The target was a bacterial family 2 glycosyl transferase.

Target sequence: MEKLTVIIPSKDESHNMEGVLESVKWADEILVVDSFSSDDTVAISRKYTDRILEHEYENSAAQKNWAIPQALHDWILLVDADERVTPELKDEIQQVLSGSPEHEGYWIKRENHFMGKRVKYGGMVGDKVIRLFTKSARYEDRKVHAEVIINGSVGELGGKLKHNSYKDLGHYIGKINRYSRWSAMDKNGSTGYIGFFHVIIKPGFKFFQFYILKRGFLDGFVGLVLASLSAYTILLRYIQMWELRRTKGNS

Starting nanobody, numbered sequentially along its chain: QVQLQESGGGLVQPGGSLRLSCAASGFTFSSYIMSWVRQAPGEGREWVSDISPKGEITFYADSVKGRFTIARDNVKNTLYLLMDSLKSDDTAVYYCARIDLKLDPFLDDPYDHWGQGTQVTVSS

This is the structural model for those sequences.
Amino acid sequence: MEKLTVIIPSKDESHNMEGVLESVKWADEILVVDSFSSDDTVAISRKYTDRILEHEYENSAAQKNWAIPQALHDWILLVDADERVTPELKDEIQQVLSGSPEHEGYWIKRENHFMGKRVKYGGMVGDKVIRLFTKSARYEDRKVHAEVIINGSVGELGGKLKHNSYKDLGHYIGKINRYSRWSAMDKNGSTGYIGFFHVIIKPGFKFFQFYILKRGFLDGFVGLVLASLSAYTILLRYIQMWELRRTKGNS
Amino acid sequence: QVQLQESGGGLVQPGGSLRLSCAASGFTFSSYIMSWVRQAPGEGREWVSDISPKGEITFYADSVKGRFTIARDNVKNTLYLLMDSLKSDDTAVYYCARIDLKLDPFLDDPYDHWGQGTQVTVSS
């Protein structure tokens, strides 16, 4: 029977911590690796585990690679703070570990949720990630969304991680504002005159791509909202770029 | 391996000045938007400033506008934050961060790499 360490990297996730910790409280060890949260993240975590380590964040893969050797047990389940281990996934993991595991790592599907509803289409289709693996495994160093490198066979579990990417509209609009600003900064050098093509056609195509081509309409109202917000992000990119050019020119 | 290393923090009196540096390695520094983010004790991380890949466009939080200047040297692969007229409210750990726009903002944090941070303390 193999024992399990669940590793949870965290940074300012107080709104998520109780949920993720409840979903993994059955593990033999819970190791929280906090990147110097300023909110109640650490305080909430202490209700579930004494194993709370602080480590400066460089990137997702580097943080996880620093964390893995700190685990007490040979089997690792990596769970992000905005994810939840479903009961089906828990049972399946316990079954795998109760015997002699056939594989050295396991794929787990993620279900994306937005506004409390599962999103199956558009740009937020669920993915698979290797999250159950032996302590000897390490993530690729240079790749965001990097997969862990498994030296051996990789299986797949049927249970899922529930991924909740939505807190409230205000927080989500804040993310859009920051991302569209960065996108404007990034694309300013490669964008010519900003006109009808950029403020009508490009946002319209982003909506069409998300809602029609990627079948976002099958997610009902949530699909419409996501498509609209995706288009708004593109619109806002070019409005901010236009504003930047006027401010720089008038300064 | 991407690395970001901040330096130049320290203790300074109100009204004083500091220059923070962030040495970057392991990536094409001139291709990325870079940011400064700070974290005061017991508080969340607060965005301070952004600079475009070529250094031609900068943004500042309202709390530091007019007092702080972000700059970069793409030959030396170094990001800077020049801080003038420091106040006690500026006391924080200051982090250098890289922005990756290939990330999905709805699923991921666009700050894909962070430095270790450098402490700035403003006290009389």

All structures and effects described here were predicted computationally and judged at the binding interface, not measured.

## Candidate 1

Ser52Ile/Asp112Ile lowered the starting nanobody's predicted affinity. Ser52 in CDR2 had rested against target Met185, and Asp112 in CDR3 against target Val144. With isoleucine at both positions, the binder could not be placed reliably, so neither swap could be singled out. The starting design remained the parent.

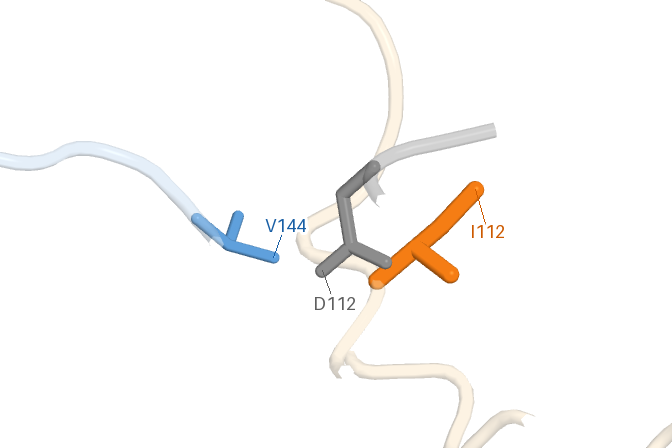
Asp112Ile beside target Val144, with the old side chain in gray, the new one in orange and the target in blue. Throughout, dashed lines are the polar contacts of just the one model drawn; the text follows the consensus of the predictions, so the two can differ.

## Candidate 2

Following Phe106Tyr/Asp108Thr, the binder was expected to bind less tightly. In CDR3, Phe106 had nestled against target Tyr172, Ile176 and Ser230, while Asp108 only grazed target His145. Burying tyrosine's extra hydroxyl can be costly, but there was no dependable pose in which to check that idea. Both swaps were dropped.

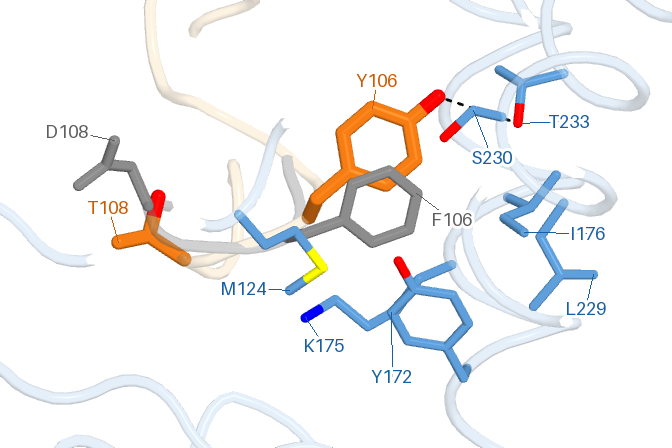
Phe106Tyr/Asp108Thr, with target residues including Tyr172, Ile176 and Ser230.

## Candidate 3

Under Phe59Asp/Ile99Val, predicted binding was better. Phe59 in CDR2 had lain across target Arg181, Met185 and Leu244; aspartate kept only Arg181, but formed a salt bridge with it. In CDR3, the smaller Val99 still met target Trp182. The binder shifted, and its Tyr111 gained a hydrogen bond to target Arg178. Either the charge pairing or the new seating may have helped, and this candidate became the parent.

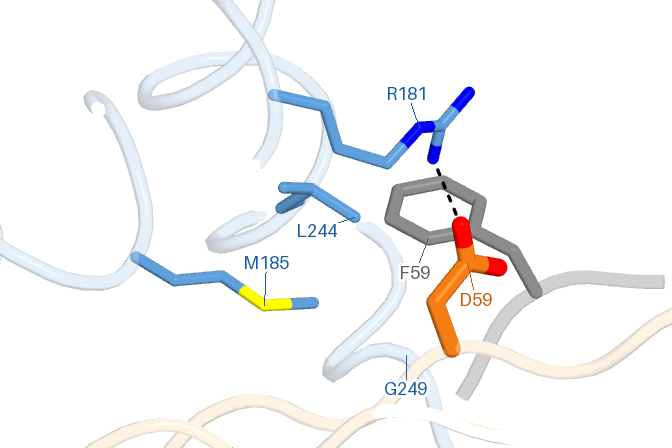
Phe59Asp near target Arg181, Met185 and Leu244.

## Candidate 4

Built from that parent, the Asp50Trp/Pro53Phe/Leu103Val variant was predicted to be the weaker binder. Asp50 in CDR2 had made a salt bridge to target Arg178 and a hydrogen bond to target Trp182. In a different pose, tryptophan replaced both with packing, while binder Phe53 leaned on target Met185. Shortening CDR3's Leu103 lost its hold on target Val144 and His145. The added aromatic surface apparently did not repay these losses, and the parent was kept.

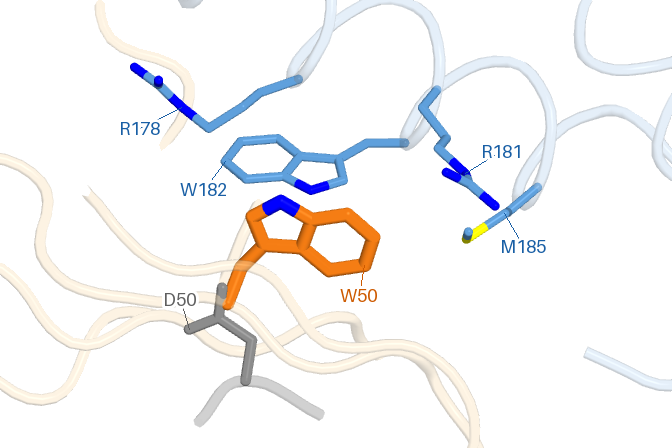
Asp50Trp among target Arg178, Arg181, Trp182 and Met185.

## Candidate 5

Placed in the parent, Asp59Phe/Asp112Glu seemed unfavorable to modelled binding. Binder Phe59 regained target Met185 and Leu244 at the price of the salt bridge to Arg181. The longer Glu112 left target Val144 and only brushed His145. As the pose shifted, binder Leu103 lost Val144 too. The harm could have arisen at either site, and neither swap was retained.

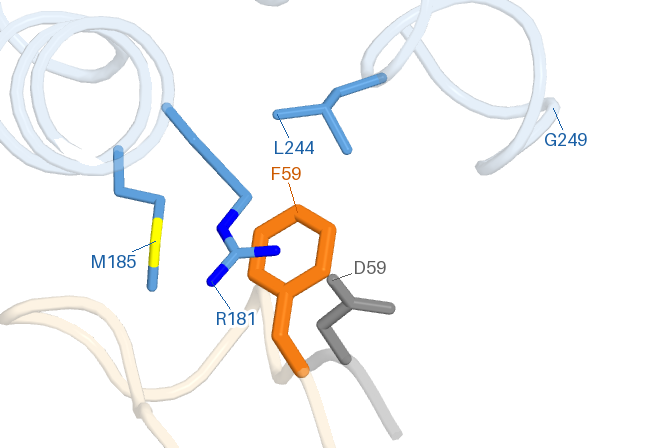
Asp59Phe beside target Arg181, Met185 and Leu244.

## Candidate 6

What Tyr111Ile/His113Lys did to predicted binding was leave it about as it was. In CDR3, Ile111 preserved tyrosine's packing against target Trp182 but lacked its hydrogen bond to Arg178. Lys113, like the histidine before it, hardly reached the target. A new hydrogen bond from the backbone of binder Phe106 to target Ser165 may have offset the loss. The parent stayed.

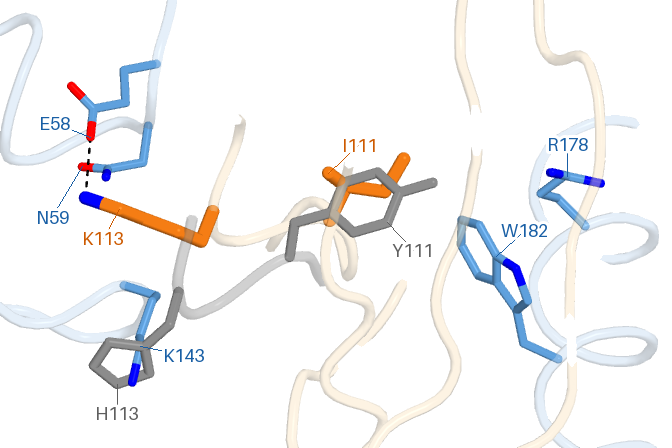
Tyr111Ile/His113Lys, with target Asn59, Lys143, Arg178 and Trp182.

## Candidate 7

Ser35Asp/Ser52Glu/Asp112Gly sent predicted affinity sharply down. Ser35 in CDR1 had skimmed target Trp182, and binder Ser52 and Asp112 had touched target Met185 and Val144, respectively. The swaps put acids beside largely nonpolar residues and removed a contacting side chain. Both are plausible costs, though no trustworthy pose emerged to show them. The candidate was set aside.

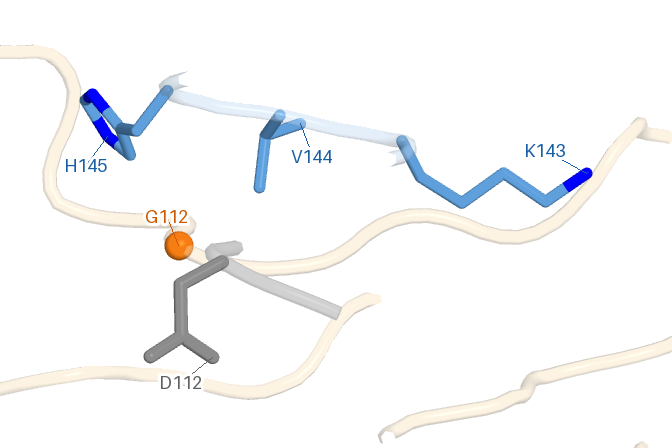
Asp112Gly near target Lys143, Val144 and His145.

## Candidate 8

Following Thr58Ser/Val99Trp, the nanobody was predicted to bind far less tightly. Thr58 in CDR2 had made only glancing contact with target Met185 and Leu244, whereas Val99 had sat directly against target Trp182. A position that accepted isoleucine and valine may lack room for an indole ring, but the complex was too uncertain to confirm this. The parent was unchanged.

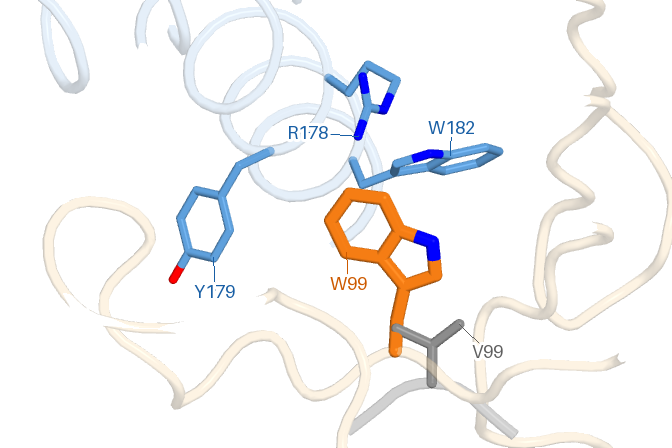
Val99Trp beside target Arg178, Tyr179 and Trp182.

## Candidate 9

Under Ser35His/Ser52Thr/Phe106Val, computed binding was much worse. Binder Phe106 had pressed against target Tyr172, Lys175 and Ile176, a span valine would struggle to cover. Enlarging the two serines might also have crowded target Trp182 and Met185. Without a reliable pose, both explanations remained guesses, and the swaps were discarded.

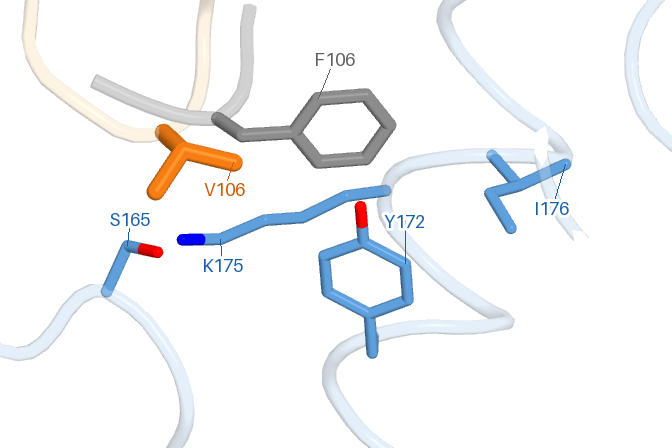
Phe106Val laid onto the parent's pose, with target Ser165, Tyr172, Lys175 and Ile176.

## Candidate 10

The Asp59Ser/Leu103Asn/Leu107Val variant, built from the same parent, was modelled as neither clearly stronger nor weaker. Binder Ser59 still touched target Arg181, without the salt bridge. In CDR3, position 103 let go of target Val144 and His145, and position 107 of target His163. Binder Asp50 now paired with Arg181, perhaps compensating, though the contacts did not fully explain the tolerance. The parent was retained.

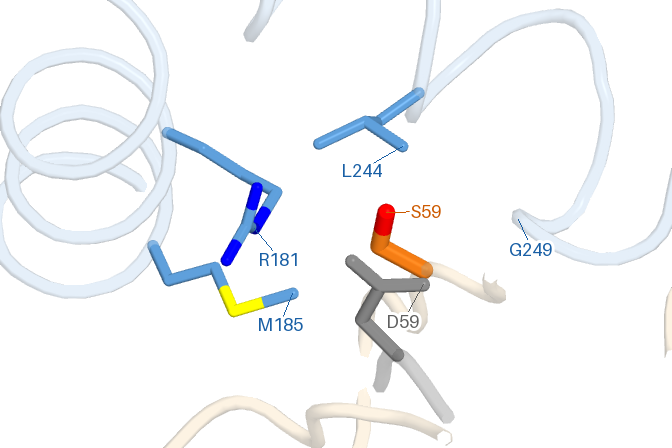
Asp59Ser near target Arg181, Met185 and Leu244.

## Candidate 11

Pro53Lys/Leu107Tyr/Pro110Gly, placed in the parent, appeared favorable to predicted binding. Pro53 in CDR2 had scarcely reached target Asp186, but the long, positively charged lysine formed a salt bridge with it. Binder Tyr107 kept leucine's contact with target His163 and added a hydrogen bond to target Asn112. In CDR3, Gly110 traded proline's packing against target Trp182 for a backbone hydrogen bond to target Tyr179.

Each swap brought a polar interaction, and the pose also moved, so the credit could not be divided. All three were carried forward as the new parent.

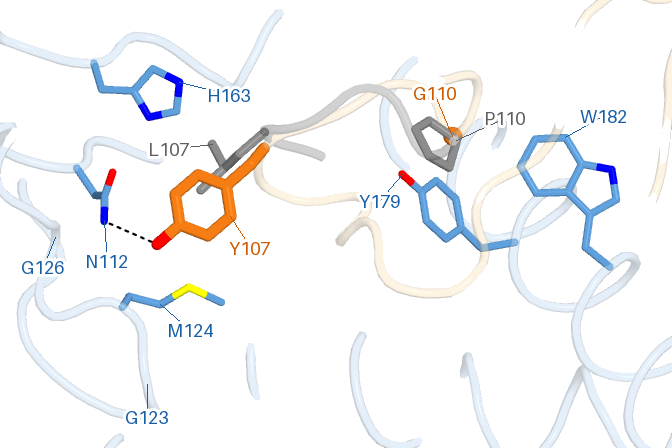
Leu107Tyr/Pro110Gly, with target residues including Asn112, His163, Tyr179 and Trp182.

## Candidate 12

What Asp59Phe/Asp100Asn/Asp104Ser did to modelled binding was strengthen it. Binder Phe59 exchanged the salt bridge for packing across target Arg181 and Met185. The CDR3 swaps left their own contacts unchanged: Asn100 still grazed target Val144, and Ser104 kept a backbone hydrogen bond to target Tyr179. Nearby, the backbone of binder Asp109 gained a hydrogen bond to target Arg178.

This candidate became the parent. Because Asp59Phe had also been part of a setback in candidate 5, its value may depend on context, or its companion swaps may have decided both results.

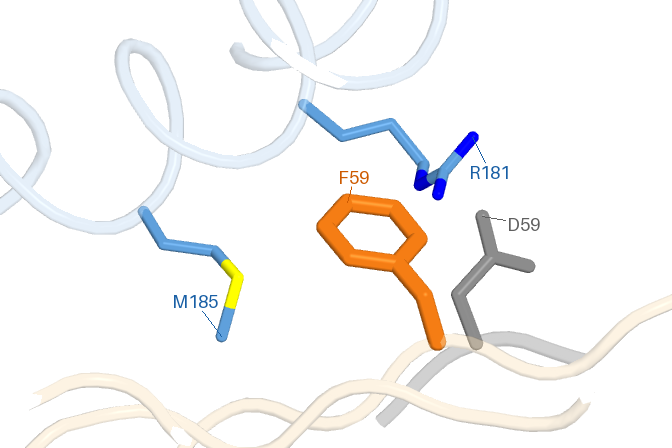
Asp59Phe with target Arg181 and Met185.

## Candidate 13

With Phe106Trp/Tyr107Ser/Asp108Trp, predicted affinity fell steeply. In this parent, binder Phe106 occupied a mostly hydrophobic patch formed by target Asn112, Phe114, Val119, Met124 and Leu226. Tryptophan, perhaps too bulky, kept only Met124 and lay against target Tyr172, Leu229 and Ser230 instead. Binder Ser107 lost target Asn112 and His163, and Trp108 lacked aspartate's backbone hydrogen bond to target Tyr179. None of the swaps was kept.

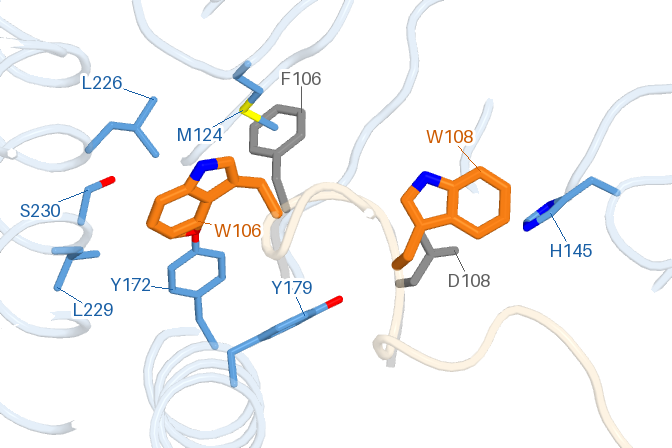
Phe106Trp/Asp108Trp, with target residues including Met124, His145, Tyr172, Tyr179 and Leu226.

## Candidate 14

Following Asp50Asn/Asn100Ser/Gly110Asp, the binder was expected to hold the target far more weakly. Its neutral Asn50 still touched target Met185 but lost the salt bridge to Arg181 and the hydrogen bond to Trp182. Binder Ser100 gave up a faint contact with target Val144. Asp110 paired with target Arg178 and met Trp182, but forfeited glycine's backbone hydrogen bond to Tyr179. In the shifted pose, the new salt bridge apparently could not cover these losses, and the parent stood.

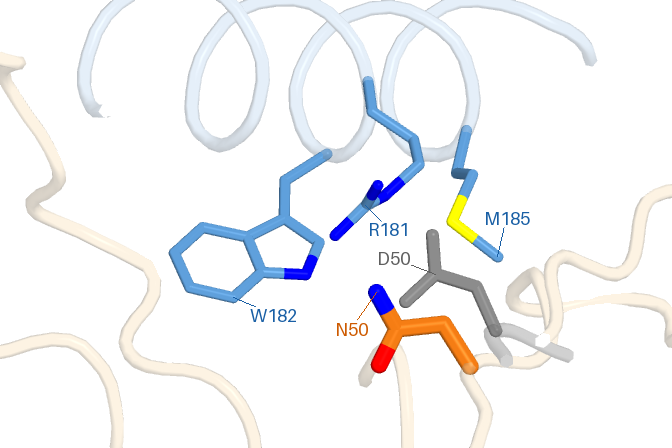
Asp50Asn beside target Arg181, Trp182 and Met185.

## The resulting nanobody

Candidate 12 was the best overall, with far better predicted binding than the start. It differed by Pro53Lys/Ile99Val/Asp100Asn/Asp104Ser/Leu107Tyr/Pro110Gly, position 59 having returned to phenylalanine.

Final sequence: QVQLQESGGGLVQPGGSLRLSCAASGFTFSSYIMSWVRQAPGEGREWVSDISKKGEITFYADSVKGRFTIARDNVKNTLYLLMDSLKSDDTAVYYCARVNLKLSPFYDDGYDHWGQGTQVTVSS

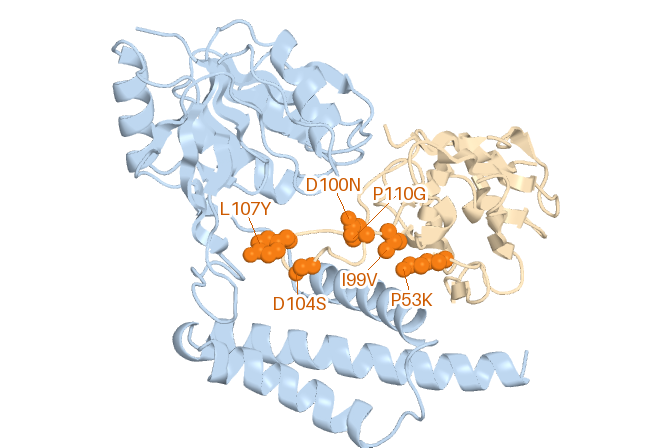
The whole final complex, with the target pale blue, the binder pale orange and side chains that differ from the start as orange spheres.

## What this target wants from a binder

The predictions favored a grip on the target's helical stretch from Arg178 to Asp186. An acid at binder position 50 paired with target Arg181, and a lysine at 53 with target Asp186. Binder Ile33, Ile57, Phe59, Val99 and Leu101 supplied hydrophobic cover for target Trp182 and Met185, although position 59 also accepted polar residues in some combinations.

In CDR3, the favored arrangement had phenylalanine at 106 in the hydrophobic patch, tyrosine at 107 reaching target Asn112, and glycine at 110 offering its backbone to target Tyr179.

Since swaps always came in groups, the cautions are inferences. The predictions disfavored candidates that replaced binder Asp50, Phe106 or Asp112, enlarged Ser35 or Ser52, or put tryptophan at 99.